The target was the ribosomal silencing factor RsfS from Prevotellaceae.

Target sequence: MEETKQLVDIITEGIQEKKGSGIVIADLRGIEGSIANYFVICQGSSPAQVEAIAESVSDFARKKAGEKPVNVAGLGNDQWVAIDYVDVLVHIFQPETRAFYDLENLWEDAPLTKIADID

Starting nanobody, numbered sequentially along the chain: QVQLVETGGGLVQPGGSLKLSCAASGSTFGIIPMGWYRQAPGKQRELVATMSYVGNTYSEDSVKGRFTISRDNAKNTVYLQMNSLKPEDTAVYYCNAEQLRGLLTEYWGQGTQVTVSS

Predicted complex (target, then binder):
């Protein structure tokens, strides 16, 4: 619980380090059949930025939380990268792909926390 | 595991219509997009249309205005209404779904043949 929340905070810092935007944390703990405790959802404006955010998240999680992902997936051209930390799933999108999948509205009852973008 | 079964293919004259269906069965929780790809002989498989769980759609330009994708989330079924069919639409049509269980897992049906010929 505290360790998972700390991981979410560290992941958020990793996203912000590469100026990832639109950070939304979905709390799935009350959702029956959910696959994780949290989604951390954000976007990068280009394939290069999506890749940079993914690398930063992995670096921050390893260095500050001692966590390695159990799996990483990308859609070949970095339109969507997902990083699986078991209790936390990180989703890094380009904007059009994010709008299409709309993961933060997948389950209406999941509480959402929006983190303000940094300049 | 998710299994996808396509139905509705067949032989049709140019200008005709067909409606394809694809039902997902098994452990279907977390299926997000469902959609249709097609592959003509000697060509690469190409996206035809896809629909997210919340109803957002994308269709390739060559089928816009002629093909309509829809889905019934309660039945885990996606449909493709194909109107004004042309010989160029002849292909095997494959159902595709992506399920979020950990990372995304991609599933494919076995395909259904659509043949448009006079």
């Amino acid at each position: 619980m505290e360790e998972t929340k700390q991981l979410v905070d560290i992941i958020t810092e990793g996203i912000q380090e590469k100026k990832g935007s639109g950070i939304v944390i979905a709390d799935l703990r009350g959702i029956e059949g959910s696959i994780a405790n949290y989604f951390v959802i954000c976007q990068g404006s280009s394939p290069a930025q999506v890749e940079a955010i993914a690398e930063s998240v992995s670096d921050f999680a390893r260095k500050k939380a001692g966590e390695k992902p159990v799996n990483v997936a990308g859609l070949g051209n970095d339109q969507w990268v997902a990083i699986d930390y078991v209790d936390v799933l990180v989703h890094i999108f380009q904007p059009e792909t994010r709008a299409f999948y709309d993961l933060e509205n997948l389950w209406e009852d999941a509480p959402l926390t929006k983190i303000a973008d940094i300049d | 595991q998710v299994q996808l079964v396509e139905t509705g293919g067949g032989l049709v004259q140019p200008g005709g219509s067909l409606k394809l269906s694809c039902a997902a069965s098994g452990s279907t929780f977390g299926i997000i997009p469902m959609g249709w790809y097609r592959q003509a002989p000697g060509k690469q498989r190409e996206l035809v249309a896809t629909m997210s769980y919340v109803g957002n759609t994308y269709s390739e330009d060559s089928v816009k205005g002629r093909f309509t994708i829809s889905r019934d989330n309660a039945k885990n079924t996606v449909y493709l209404q194909m109107n004004s069919l042309k010989p160029e639409d002849t292909a095997v049509y494959y159902c595709n779904a992506e399920q979020l269980r950990g990372l995304l897992t991609e599933y494919w049906g076995q395909g259904t043949q659509v043949t448009v010929s006079s």

All structures and effects reported here came from computational prediction, and none was measured.

## Mutant 1: position 104

The starting nanobody, the first template, received phenylalanine in place of Leu104 in CDR3. The template had no reliable pose on the target, so the leucine's contacts were unknown. Predicted affinity was essentially unchanged, and leucine was retained. The mutant could not be placed reliably either, leaving little to distinguish the two hydrophobic side chains.

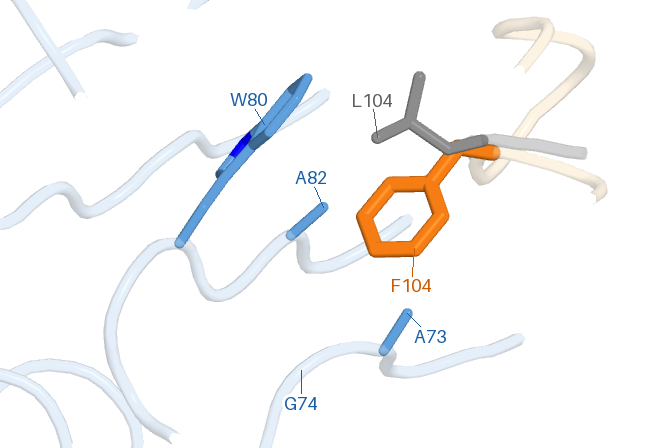
Phenylalanine (orange) in place of binder Leu104 (gray), with target Ala73, Gly74, Trp80 and Ala82 in blue. Throughout, dashed lines are the polar contacts of just the one model drawn; a bond that most other predictions lack is treated as absent in the text.

## Mutant 2: position 104

Glutamate was introduced in place of the same binder residue, Leu104. The calculation disfavored this replacement, and it was dropped. The pose remained uncertain, but the contrast with phenylalanine suggested that the position tolerated hydrophobic bulk better than negative charge.

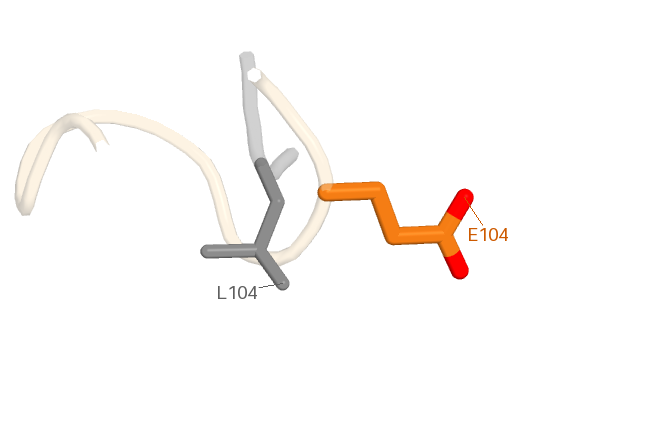
Glutamate in place of binder Leu104, with the old binder superposed on the new pose and no target residue near enough to draw.

## Mutant 3: position 33

In CDR1, phenylalanine took the place of Pro33, whose partners on the target were undefined. The mutant scored below the template, so proline stayed. No dependable complex emerged, although a large aromatic ring may have been hard to accommodate here.

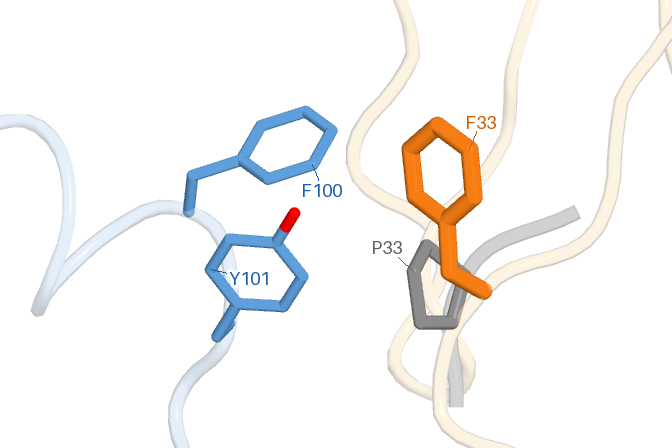
Phenylalanine in place of binder Pro33, with target Phe100 and Tyr101.

## Mutant 4: position 103

This mutant carried glutamate in place of the binder's Leu103, a CDR3 residue with no established contacts. Predicted affinity decreased, and the template was kept. Exchanging a nonpolar side chain for a charged one may have been costly, but the modelled complex was too uncertain to show how.

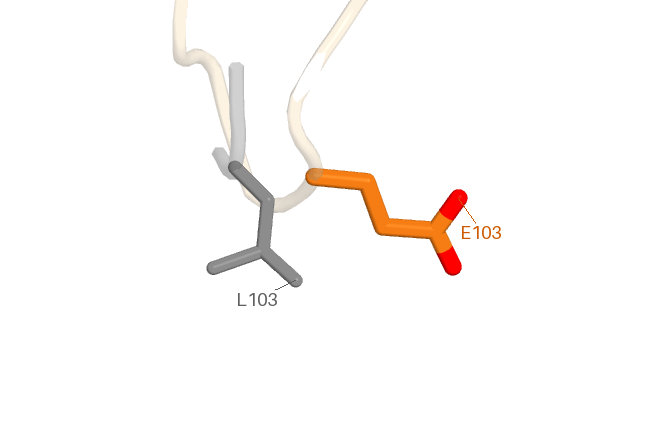
Glutamate in place of binder Leu103, with the old binder overlaid on the new pose and no target residue within drawing range.

## Mutant 5: position 100

Aspartate was tested in place of Leu100 in CDR3, where contacts were likewise unassigned. The predicted effect was negative, and leucine remained. The binding mode was still unresolved. One possible cause was the loss of hydrophobic surface to a short, charged side chain that is costly to bury.

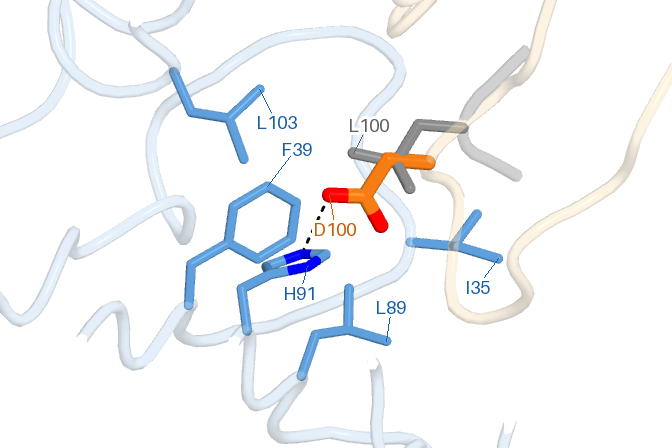
Aspartate in place of binder Leu100, with target Ile35, Phe39, Leu89, His91 and Leu103.

## Mutant 6: position 32

Glycine in place of Ile32 removed a branched CDR1 side chain whose partners were unknown. This replacement was disfavored by the calculation and set aside. Without a trustworthy pose, lost packing could not be distinguished from added loop flexibility as the cause.

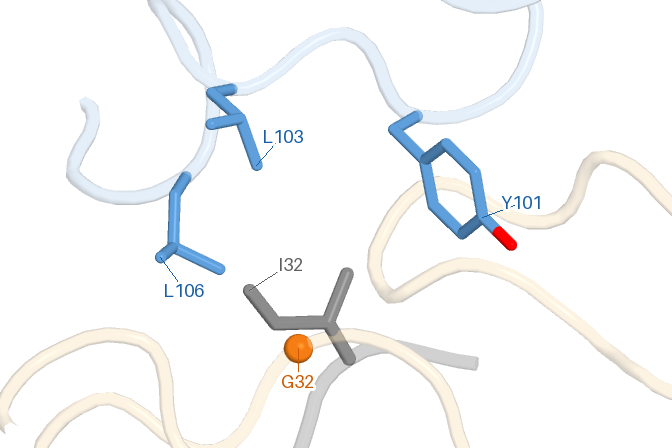
Glycine in place of binder Ile32, with target Tyr101, Leu103 and Leu106.

## Mutant 7: position 32

Alanine in place of the binder's Ile32 shortened the same side chain to a methyl group. Predicted affinity decreased, and isoleucine was kept. The pose was again doubtful, but because alanine is less flexible than glycine, the two results together pointed toward lost side-chain bulk.

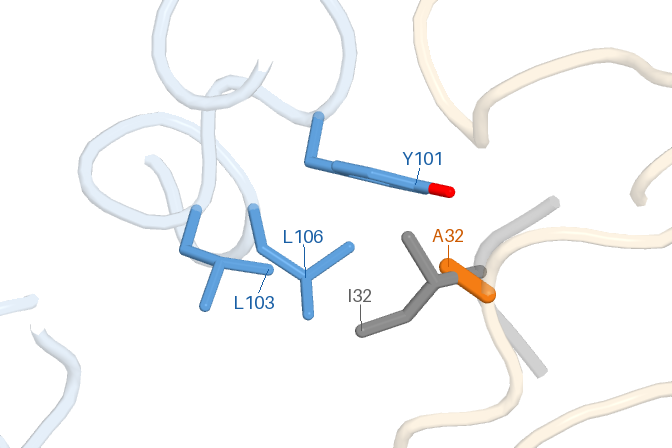
Alanine in place of binder Ile32, with target Tyr101, Leu103 and Leu106.

## Mutant 8: position 52

In CDR2, leucine was put in place of Ser52, which had no defined contacts. The mutant scored below the template and was not carried forward. Either added bulk or loss of the hydroxyl could have been responsible, and the uncertain structure did not separate them.

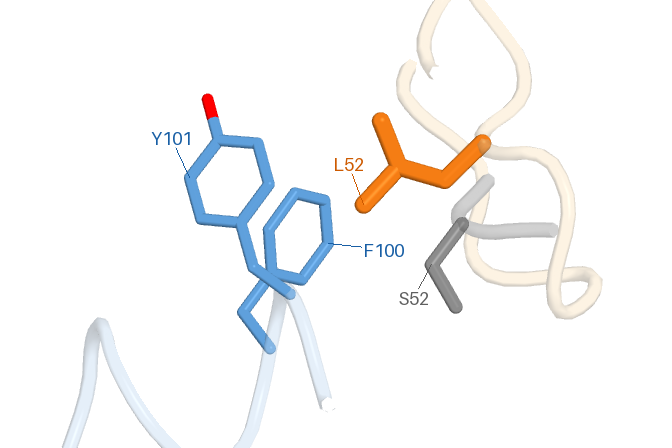
Leucine in place of binder Ser52, with target Phe100 and Tyr101.

## Mutant 9: position 100

Glycine was introduced in place of the binder's Leu100, whose surroundings were still undetermined. The predicted effect was negative, leaving the template as it was. No credible pose resulted, but glycine and aspartate both removed hydrophobic surface, so charge alone seemed unlikely to explain this position's sensitivity.

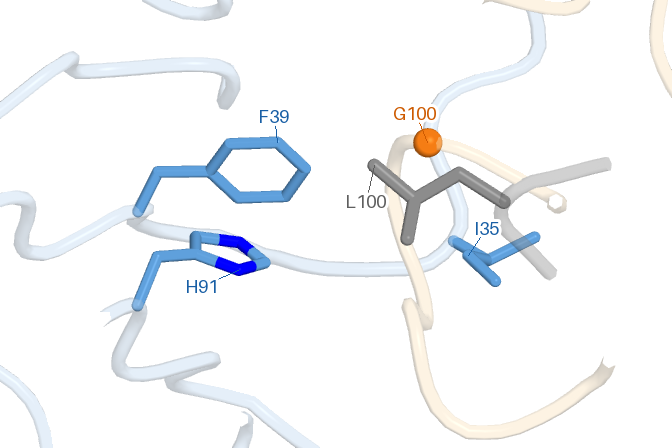
Glycine in place of binder Leu100, with target Ile35, Phe39 and His91.

## Mutant 10: position 29

Leucine in place of Phe29 removed an aromatic ring from CDR1, at a site without assigned contacts. Predicted affinity decreased, and the replacement was discarded. The smaller aliphatic group may have offered less packing surface, though the mutant's placement was too doubtful to confirm this.

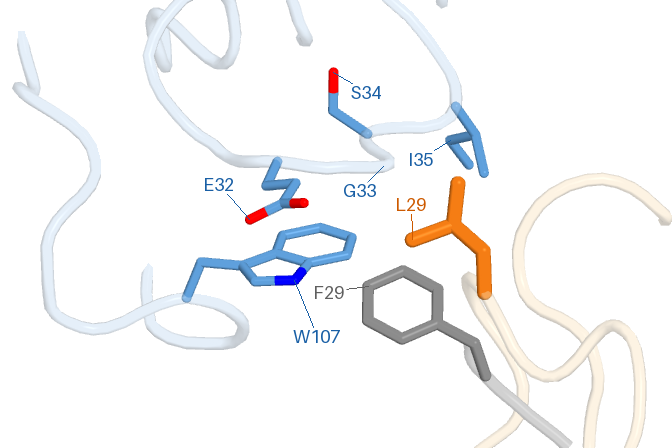
Leucine in place of binder Phe29, with target Glu32, Gly33, Ser34, Ile35 and Trp107.

## Mutant 11: position 29

Tryptophan in place of the binder's Phe29 supplied a larger ring system at the same site. The mutant scored about level with the template, and phenylalanine was retained. Although the pose stayed unresolved, comparison with leucine suggested a preference for an aromatic side chain.

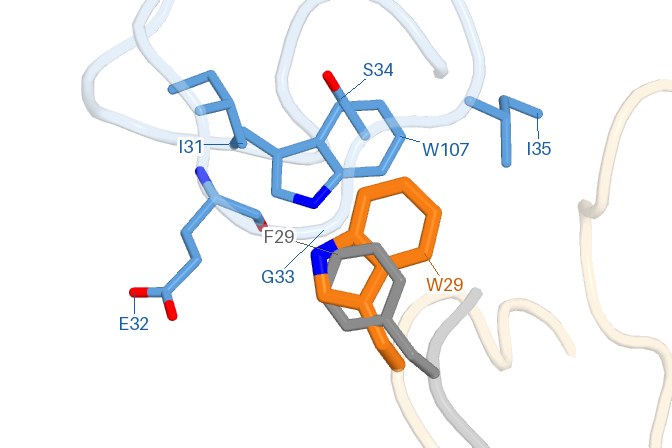
Tryptophan in place of binder Phe29, with target Ile31 through Ile35 and Trp107.

## Mutant 12: position 98

Tyrosine was tested in place of Glu98, a CDR3 residue whose partners could not be identified. The calculation disfavored the mutant, so glutamate stayed. There were no dependable contacts to explain the result.

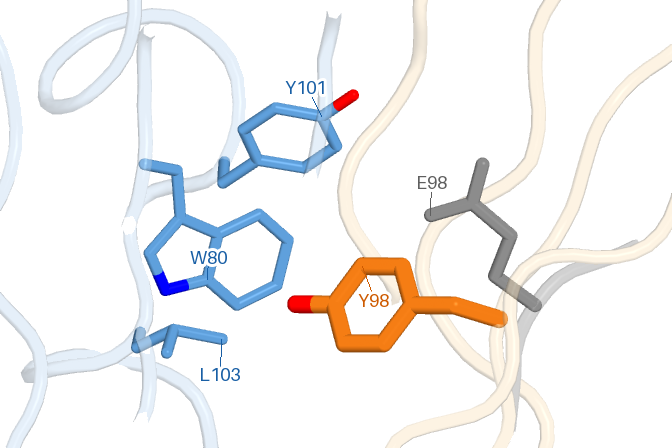
Tyrosine in place of binder Glu98, with target Trp80, Tyr101 and Leu103.

## Mutant 13: position 103

The binder received threonine in place of Leu103, whose contacts remained undefined. The predicted effect was negative, and leucine was kept. The complex was again uncertain, but the results for threonine and glutamate were both consistent with a preference for a sizeable nonpolar side chain.

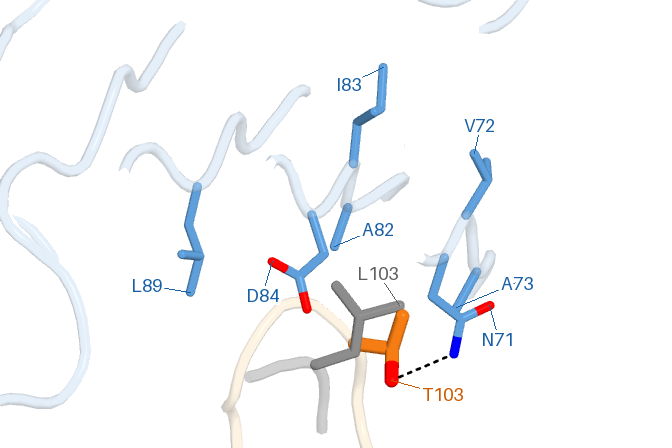
Threonine in place of binder Leu103, with target residues including Asn71, Val72, Ala73, Ala82 and Asp84.

## Mutant 14: position 54

Threonine in place of Val54 exchanged a methyl group for a hydroxyl at a CDR2 site with no established contacts. Predicted affinity increased greatly, and this mutant became the template.

The nanobody now adopted a well-defined pose, in which Thr54 formed a hydrogen bond with target Asp102 and lay against target Asp102 and Asn105. Threonine has nearly the shape of valine, so the hydroxyl was the likely source of the gain. It could offer this polar target loop a hydrogen-bond donor where valine presented only hydrocarbon.

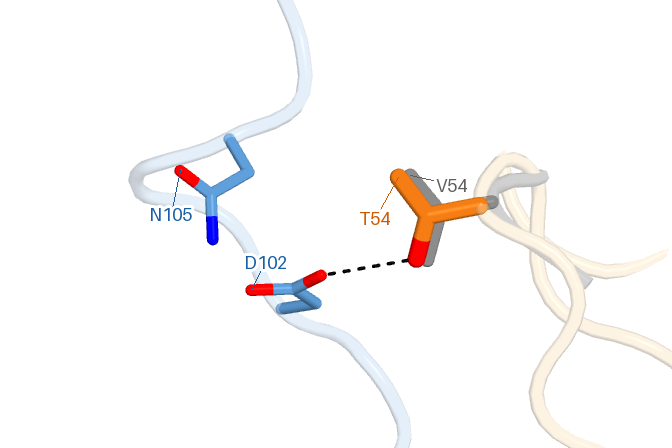
Threonine in place of binder Val54, with target Asp102 and Asn105.

## Mutant 15: position 98

Tyrosine in place of the binder's Glu98 was tested again, now in the Thr54 template, where the glutamate was hydrogen-bonded to target Tyr101. The mutant scored far below the template and was dropped. It no longer had a reliable pose. A bulky, neutral phenol probably could not reproduce the carboxylate's interaction, a reading consistent with the earlier result for this replacement.

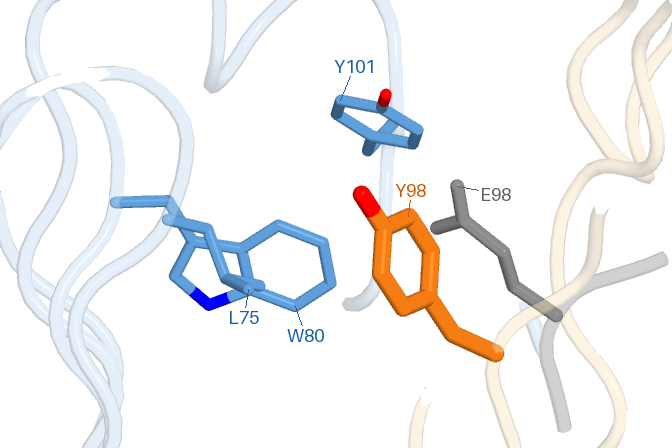
Tyrosine in place of binder Glu98, with target Leu75, Trp80 and Tyr101.

## Mutant 16: position 100

Tryptophan was put in place of the binder's Leu100, which rested against target Phe39, His91 and Leu103. Predicted affinity decreased sharply, and leucine was retained. The defined pose was lost, possibly because the indole was too large for this mostly hydrophobic site. Together with the aspartate and glycine results, this suggested a need for a nonpolar side chain of intermediate size.

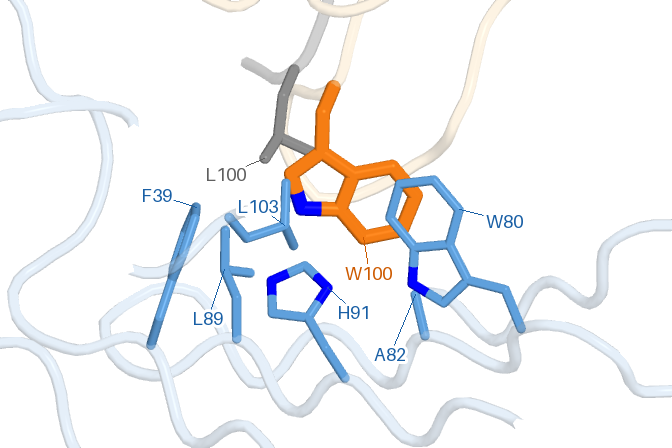
Tryptophan in place of binder Leu100, with target Phe39, Trp80, Ala82, Leu89, His91 and Leu103.

## Mutant 17: position 54

Histidine took the place of the binder's Thr54, which hydrogen-bonded to target Asp102 and also contacted target Asn105. The calculation strongly disfavored the replacement, so threonine stayed. The mutant could not be positioned with confidence. Histidine can also donate a hydrogen bond, which implied that polarity was insufficient without threonine's compact shape.

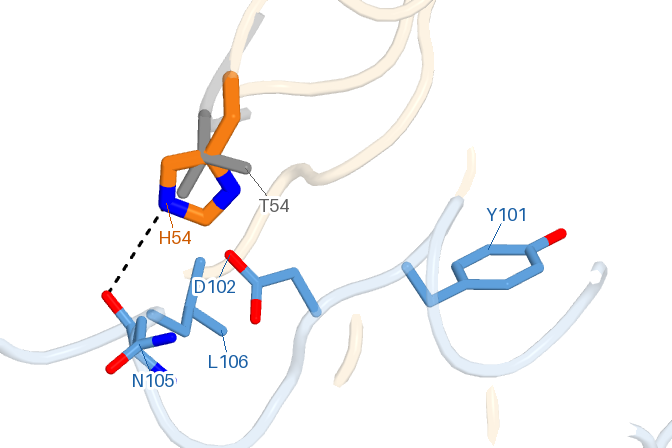
Histidine in place of binder Thr54, with target Tyr101, Asp102, Asn105 and Leu106.

## Mutant 18: position 32

Methionine was introduced in place of the binder's Ile32, which sat against target Tyr101 and Leu106. The predicted effect was large and negative, and the template was unchanged. The binding mode became uncertain even though the side chain remained hydrophobic. With glycine and alanine also disfavored, the site appeared to need both the bulk and the branched shape of isoleucine.

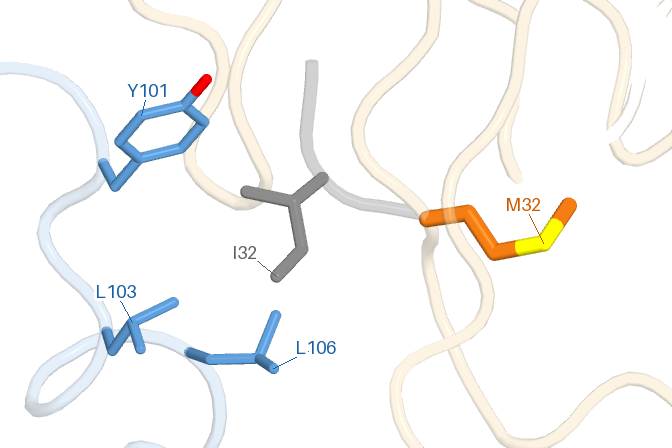
Methionine in place of binder Ile32, with target Tyr101, Leu103 and Leu106.

## Mutant 19: position 33

Alanine was tested in place of the binder's Pro33, which was packed against target Phe100 and Tyr101. The mutant scored far above the template and succeeded it, with Thr54 carried along.

Ala33 only grazed those two aromatic residues, but contacts appeared elsewhere: binder Ile32 reached target Trp80, and binder Glu98 added packing against target Tyr101. Removing the proline ring may have relieved crowding or freed the backbone, letting nearby side chains settle against the target. The earlier loss with phenylalanine, although in a different template, also fitted limited room at this position.

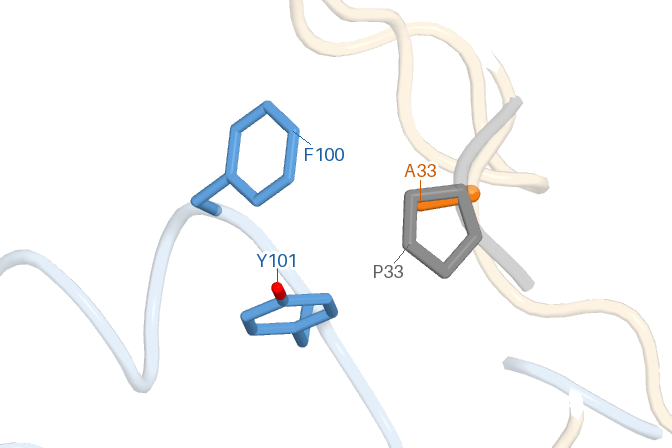
Alanine in place of binder Pro33, with target Phe100 and Tyr101.

## Final design and target preferences

The best design was mutant 19, with alanine in place of Pro33 and threonine in place of Val54. It scored far above the starting nanobody, and its interface was predicted with confidence.

Final sequence: QVQLVETGGGLVQPGGSLKLSCAASGSTFGIIAMGWYRQAPGKQRELVATMSYTGNTYSEDSVKGRFTISRDNAKNTVYLQMNSLKPEDTAVYYCNAEQLRGLLTEYWGQGTQVTVSS

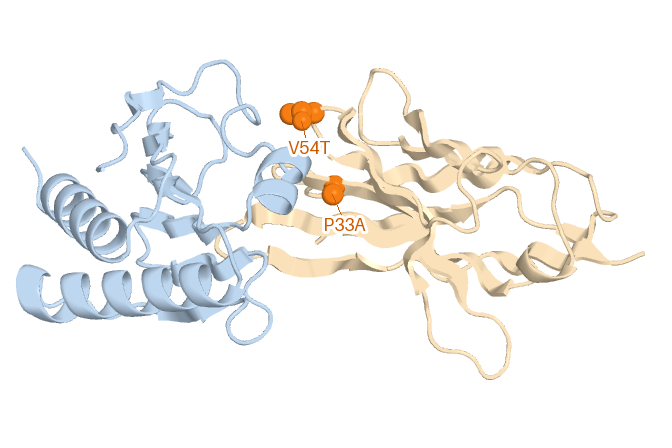
The whole final complex, with the target in pale blue, the binder in pale orange, and the replaced side chains, Ala33 and Thr54, as orange spheres.

The predictions favored a binder with closely fitted hydrophobic side chains. Branched Ile32 lay against target Trp80, Tyr101, Leu103 and Leu106, and the binder's medium-sized Leu100 met target Phe39, His91 and Leu103. Binder Leu103 covered the target strand residues Asn71, Val72, Ala73, Ala82 and Asp84, while binder Leu104 touched target Trp80. Binder Phe29 rested on the target loop from Ile31 to Ser34 and on target Trp107. Tryptophan at binder position 29 and phenylalanine at 104 were tolerated, though both were tested only while the pose was uncertain.

Hydrogen bonds clustered on the target segment from Ala99 to Asp102. Binder Thr54 bonded to target Asp102, and binder Glu98 to target Tyr101. Binder Ser52 and Asn56 engaged the backbone of target Phe100, with Asn56 also reaching that of target Ala99. Binder Thr50 and Tyr53 added packing against target Phe100 and Leu106, respectively, but like Asn56 they were never varied.

On the binder, the calculation thus favored a compact hydroxyl-bearing residue at 54, a small residue such as alanine at 33, an aromatic ring at 29, isoleucine at 32, serine at 52, glutamate at 98 and leucine-like side chains at 100, 103 and 104. It disfavored negative charge at those three leucines, threonine at 103, leucine at 29, truncation at 32 or 100, an unbranched chain at 32, and bulkier side chains at 33, 52, 54, 98 or 100.